# Shaping a minibinder against a CheW-like protein

The surface this binder covers, on a CheW-like domain-containing protein from Bacillales, is built from a short helix, several strands and the loops around them. Hydrophobic side chains make up much of it, with acidic residues and exposed backbone groups alongside. The binder, 75 residues long, lays two helices across this patch.

Target sequence: MAKVIVFHAGKEEYALPVDTIVSIEKSEGINPIPHLPSFVLGVTKVRGELIPVFDLAEILYSSSLDRTDAFLIVVKSEIMTIGLLVKEAKEILEFSDAALTQVGLLAYGKADYFSGIINLEDRMLTQINPDRLVAGLKGITDIQTYVTEQEVQSN

Starting binder sequence: NISLEEFLEELKEEFIEDAKKGYEVAVEVMKRRKKRGEVKNKDEAKEVIRKTFRLFLKRLIRIMPILIRNFIRNQ

The two are predicted to dock like this:
Amino acid sequence: MAKVIVFHAGKEEYALPVDTIVSIEKSEGINPIPHLPSFVLGVTKVRGELIPVFDLAEILYSSSLDRTDAFLIVVKSEIMTIGLLVKEAKEILEFSDAALTQVGLLAYGKADYFSGIINLEDRMLTQINPDRLVAGLKGITDIQTYVTEQEVQSN
Amino acid sequence: NISLEEFLEELKEEFIEDAKKGYEVAVEVMKRRKKRGEVKNKDEAKEVIRKTFRLFLKRLIRIMPILIRNFIRNQ
Repeated sequence: MAKVIVFHAGKEEYALPVDTIVSIEKSEGINPIPHLPSFVLGVTKVRGELIPVFDLAEILYSSSLDRTDAFLIVVKSEIMTIGLLVKEAKEILEFSDAALTQVGLLAYGKADYFSGIINLEDRMLTQINPDRLVAGLKGITDIQTYVTEQEVQSN
Repeated sequence: NISLEEFLEELKEEFIEDAKKGYEVAVEVMKRRKKRGEVKNKDEAKEVIRKTFRLFLKRLIRIMPILIRNFIRNQ
């Protein structure tokens, strides 16, 4: 049995494994950063640590999300902890491995951060692997360096 | 390194194969519902399959623009 947090990006439902989630918070106190890719909304401080905040809809669709009532999902990954700004991060679901369908389209199309389709009989969700998502972001090394430098300067 | 035309043709082939898999998923959903007593006749079974298959295809179709954009960005 696996657990996921369900949320929206664009007009579609997505899922992240619960064991990758640090917290889900209201989107407040995001400090913008000039000269980074458009999906980088800025940095925020969570539990004493500075993390970058990314617009998931911008990453997937090149279309900025409406920040009204947005949720910040704080997600750990191998490279760094990040914040994903999304909509409707309110539901936790449990599913059996039999509900997860691996599709060739995801592996072929260089969207290897999509882990598969979760079949809930009356709705379908697309699961995201946060390690693969973060590793594939344009400029992730520069973003990591920037955040590290800001941490040092504030201490 | 492949052309956009080659990429789209391969993407179409993958979509077709995944759609076949989506039909298999829809049949399995109908079988589970039937075992739970939620499917009373052949017409209801067909409707469960049709509805589930449509949902699966919708997900595949919604992913396609993301895949195409990722290809173009990496050219």

All structures and changes in binding described here come from computer prediction, and none has been measured in a laboratory. Each round makes one replacement in the working design, meaning the best binder so far.

## Contacts with the target's short helix and strands

Round 1. What happens when D18E lengthens an acidic side chain on the binder's first helix?

Prediction: The replacement is expected to hurt. Binder D18 rests against target V103 and G104 and hydrogen-bonds to the backbone of G104 and L105, where the short helix begins. Glutamate keeps only the V103 contact, and nearby packing shifts. Exposed backbone NH groups at the start of a helix suit a carboxylate, and the extra carbon probably carries this one out of position. D18 stays.

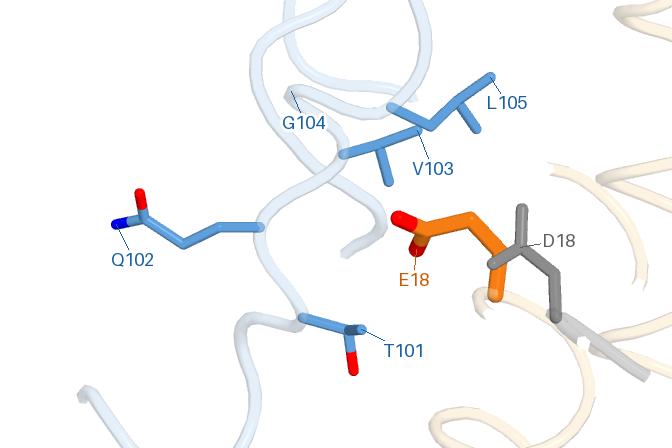
D18E beside target V103, G104 and L105, with the old side chain in gray, the new one in orange and target residues in blue. Here and below, any dashes link polar atoms that lie close in one sampled model; some don't hold up in repeat predictions, and the text doesn't count them.

Round 2. On the second helix, how does R59I, exchanging a charge for a branched hydrocarbon, fare?

Prediction: Binding is expected to stay about the same. Binder R59 forms a salt bridge with target E12, hydrogen-bonds to T126 and the E13 backbone, and lies against M124. Isoleucine gives up the polar links but touches target I117 as well as M124, so hydrophobic contact may offset the loss. The working design keeps R59.

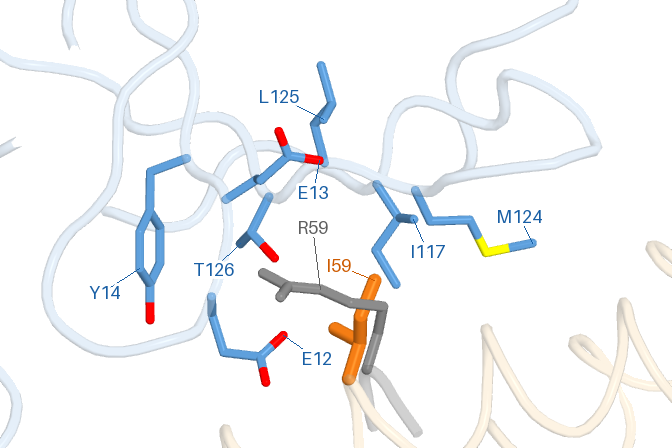
R59I among target E12, E13, I117, M124 and T126.

## Along the target's loops

Round 3. What does R32W do by placing a large aromatic ring late in the first helix?

Prediction: It is expected to hurt badly. Binder R32 only grazes target N119 and E121, and tryptophan merely brushes S96, while binder V29 loses its contact with E121. The ring may disturb the fit beside this acidic loop, and the lost positive charge may matter, but such small contact changes do not fully explain the drop. The replacement is discarded.

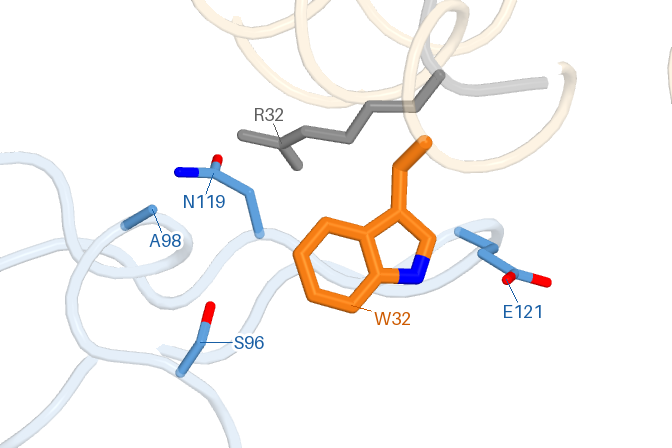
R32W near target S96, N119 and E121.

Round 4. Toward the end of the second helix, what follows from R69L?

Prediction: Little change is expected. Binder R69 lies against target Y61 and S62 and hydrogen-bonds to S62. Leucine retains only the Y61 contact, and binder I63 slips away from target F114. The hydrogen bond seems dispensable, perhaps because water can take its place. With nothing gained, R69 remains.

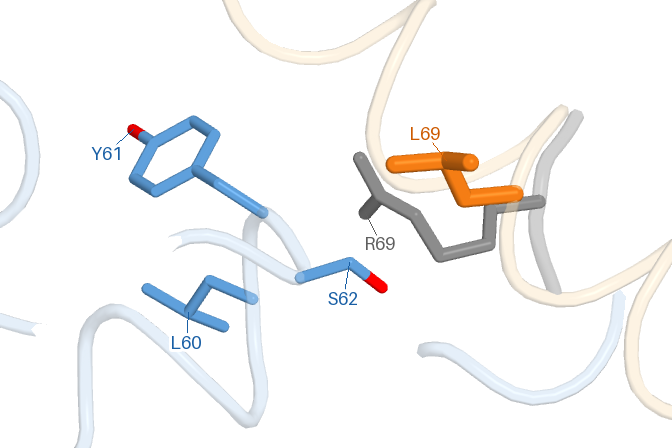
R69L next to target L60, Y61 and S62.

Round 5. How does the design respond to R32K, which swaps one basic residue for another?

Prediction: This replacement is expected to be neutral. Lysine keeps a glancing contact with target E121 and gives up the equally faint one with N119. Taken with the tryptophan result, this suggests that a flexible, positive side chain suits the position even without firm contacts. R32 is retained.

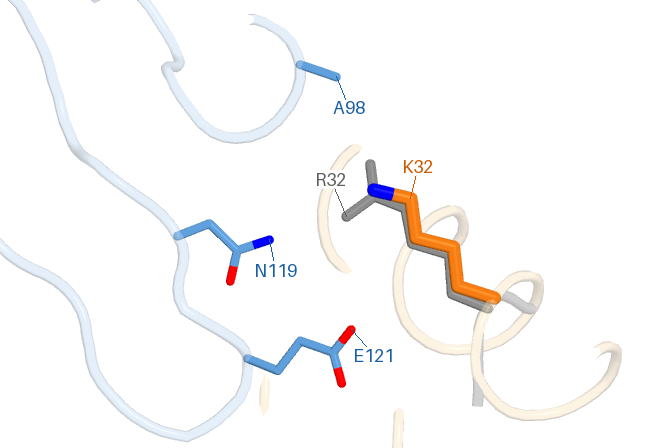
R32K with target A98, N119 and E121.

Round 6. What if R36V puts a short, nonpolar residue at the end of the first helix?

Prediction: Valine is expected to hurt. Binder R36 reaches target E121 to form a salt bridge, whereas valine makes no lasting contact with the target. Length and positive charge together probably let arginine engage this loop, and it stays in the working design.

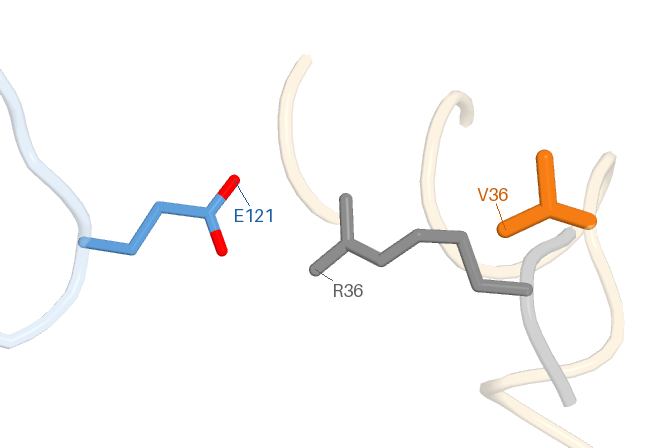
R36V and target E121.

## Across the hydrophobic patch and its border

Round 7. What is the effect of L55Y, an aromatic replacement on the second helix?

Prediction: It is expected to hurt a great deal. Binder L55 sits against target D122 and M124, and tyrosine has the same partners, so the contacts alone do not explain the result. The longer, rigid ring or its hydroxyl may be hard to accommodate here. Leucine is kept.

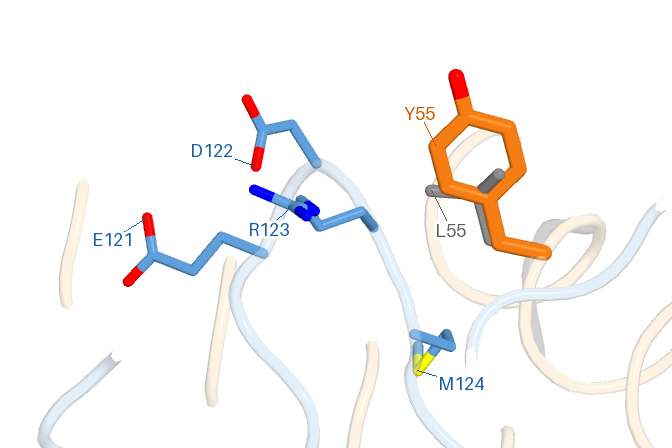
L55Y beside target D122 and M124.

Round 8. Farther along that helix, what comes of removing a side chain with I63G?

Prediction: The removal is expected to hurt severely. Binder I63 leans on target F114, while glycine has no steady partner. A new contact between binder N74 and target K110 does not make up the difference. Glycine probably leaves hydrophobic surface uncovered, and its flexibility may also weaken the helix. The working design is unchanged.

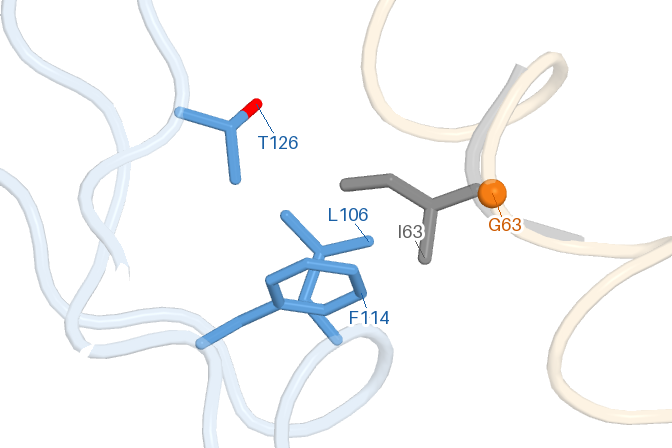
I63G with target L106, F114 and T126.

Round 9. Back on the first helix, how does K21I, trading a long basic side chain for a compact nonpolar one, turn out?

Prediction: Isoleucine is expected to help. Binder K21 touches target T101 and hydrogen-bonds to the Q102 backbone, whereas I21 only skims both. Elsewhere, binder N70 gains a hydrogen bond to the backbone of target K110. The local contacts offer no clear reason for the gain, though the binder may settle a little differently. K21I joins the working design.

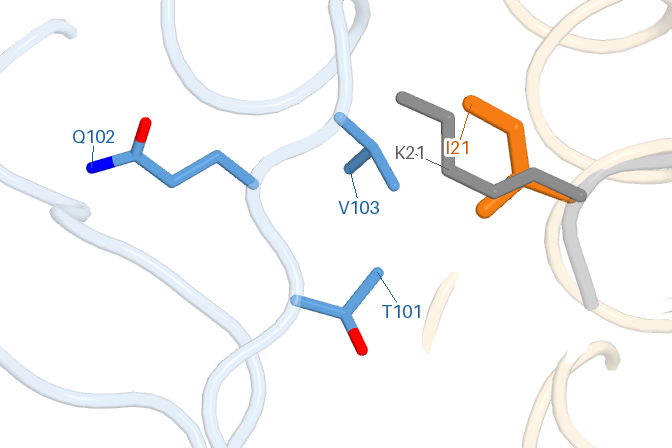
K21I alongside target T101, Q102 and V103.

Round 10. With I21 in place, what does I63F do by setting an aromatic ring on the second helix?

Prediction: The ring is expected to help. In the working design, binder I63 touches target L106 and F114. Phenylalanine keeps both and also reaches L105, I117 and T126. Binder L60 and M64 gain contacts with target V103 and L105, respectively, although binder N70 loses its bond to target K110. The broad ring appears to fill the space between the target's short helix and strands. I63F is carried forward.

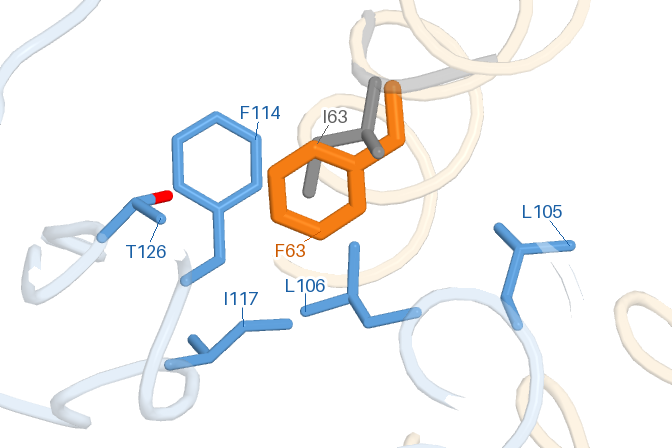
I63F among target L105, L106, F114, I117 and T126.

Round 11. How does R59I fare now that the working design carries K21I/I63F?

Prediction: This time it is expected to hurt. Binder R59 still has its polar links to target E12, E13 and T126, and now also hydrogen-bonds to the M124 backbone and lies against I117 and L125. Isoleucine touches only I117 and M124, and binder L60 loses target V103.

Because arginine already covers I117 in this setting, isoleucine may have less to offer in exchange for the polar network. A neutral result need not hold once other positions change. R59 stays.

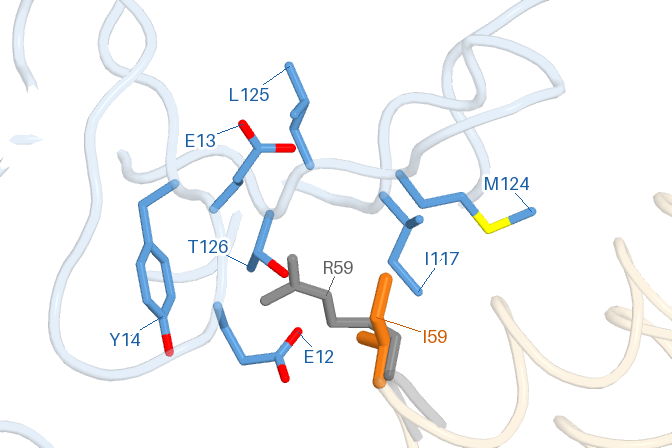
R59I with target E12, E13, I117, M124, L125 and T126.

Round 12. What happens when F63S introduces a small polar side chain?

Prediction: Serine is expected to hurt greatly. It only brushes target L105 and L106 and loses the ring's contacts with F114, I117 and T126. On the binder's first helix, L11 parts from target Y108 and F15 from target L105. Glycine, serine, isoleucine and phenylalanine together suggest that this position needs hydrophobic bulk. F63 is retained.

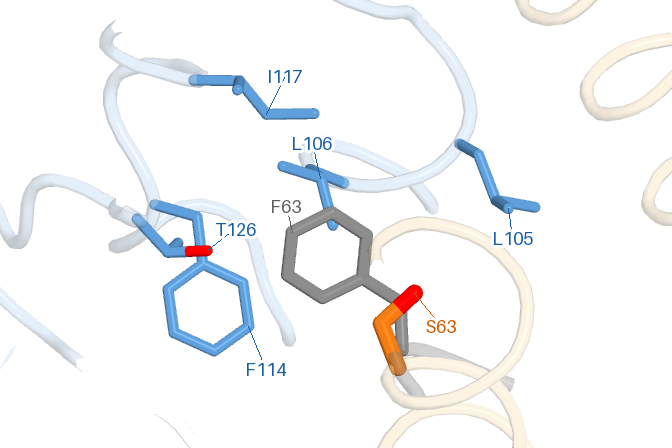
F63S amid target L105, L106, F114, I117 and T126.

## Around the short helix and the acidic loop

Round 13. On the second helix, what results from L67I, which moves a side chain's branch point?

Prediction: No appreciable difference is expected. Both residues contact target L105 and G109. Other contacts shift in both directions: binder N70 regains its bond to the target K110 backbone, for example, while binder F63 loses target L105. Either hydrophobic shape seems adequate, and L67 remains.

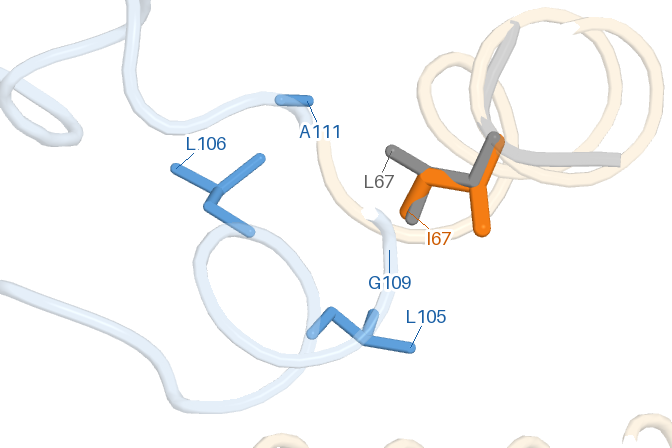
L67I near target L105, L106, G109 and A111.

Round 14. What does D18P do by bringing proline into the first helix?

Prediction: Proline is expected to hurt sharply. Binder D18 hydrogen-bonds to the backbone of target G104 and L105, but the variant cannot be placed reliably on the target, so its contacts are unknown. Proline has no carboxylate to make those bonds and tends to bend helices, and either effect could contribute. Aspartate is kept.

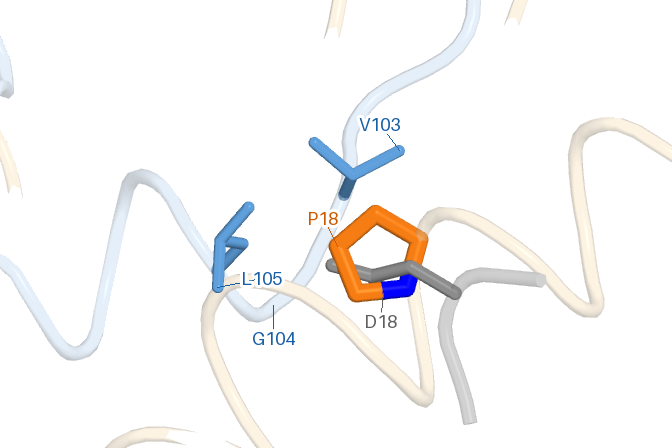
D18P, laid onto the earlier design's pose, beside target V103, G104 and L105.

Round 15. Facing the acidic loop, how does R33Q, which substitutes a neutral amide, affect the design?

Prediction: It is expected neither to help nor to hurt. Binder R33 rests against target E121 and forms a salt bridge with it, while glutamine hydrogen-bonds to the same residue. Keeping a polar link may be enough at this first-helix position. The working design continues with R33.

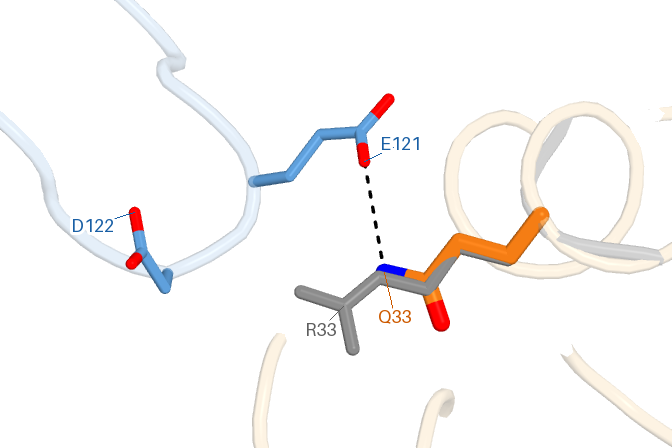
R33Q opposite target E121 and D122.

Round 16. Early in the first helix, what follows when E10R reverses a charge?

Prediction: Binding is expected to hold roughly steady. Glutamate and arginine both lie against target Y108, which suggests that this contact depends little on the sign of the charge. E10 stays.

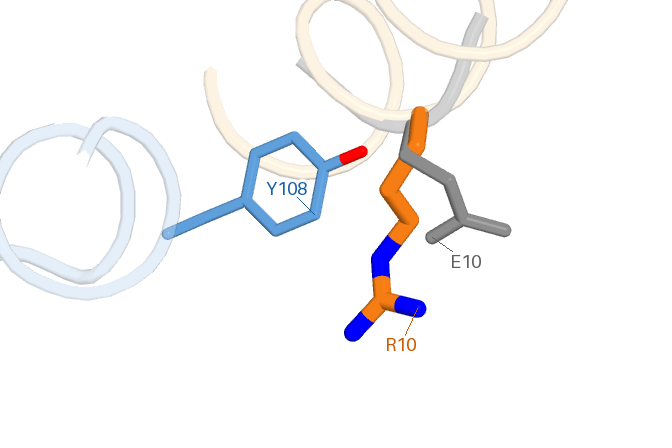
E10R next to target Y108.

## What this target wants from a binder

The best design overall carries K21I/I63F. It is predicted to bind far better than the starting design, and its interface is modelled with confidence.

Final binder sequence: NISLEEFLEELKEEFIEDAKIGYEVAVEVMKRRKKRGEVKNKDEAKEVIRKTFRLFLKRLIRFMPILIRNFIRNQ

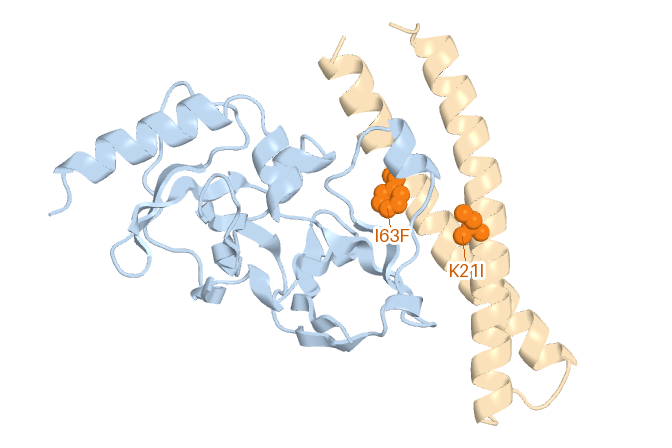
The whole final complex, with the target in pale blue, the binder in pale orange and the side chains changed by K21I/I63F as orange spheres.

The predictions favor a large hydrophobic side chain at binder position 63, where phenylalanine, the best of those tried, spans target L105, L106, F114, I117 and T126. Binder L11, F15, F56, L60, M64 and I66 extend the modelled hydrophobic contact, though none was varied. Leucine is favored over tyrosine at binder position 55, and isoleucine over lysine at 21, for reasons the contacts leave open.

Among the binder's polar residues, the predictions favor aspartate at 18 to meet the start of the target's short helix, arginine at 59 to link target E12, T126 and nearby backbone, and arginine at 36 to reach target E121. There is more latitude elsewhere in the binder: taken singly, arginine at 10, lysine at 32, glutamine at 33, isoleucine at 67 and leucine at 69 make little predicted difference.

The replacements to avoid, on these predictions, are glycine or serine at 63, glutamate or proline at 18, tryptophan at 32, valine at 36, tyrosine at 55 and, once K21I/I63F is present, isoleucine at 59.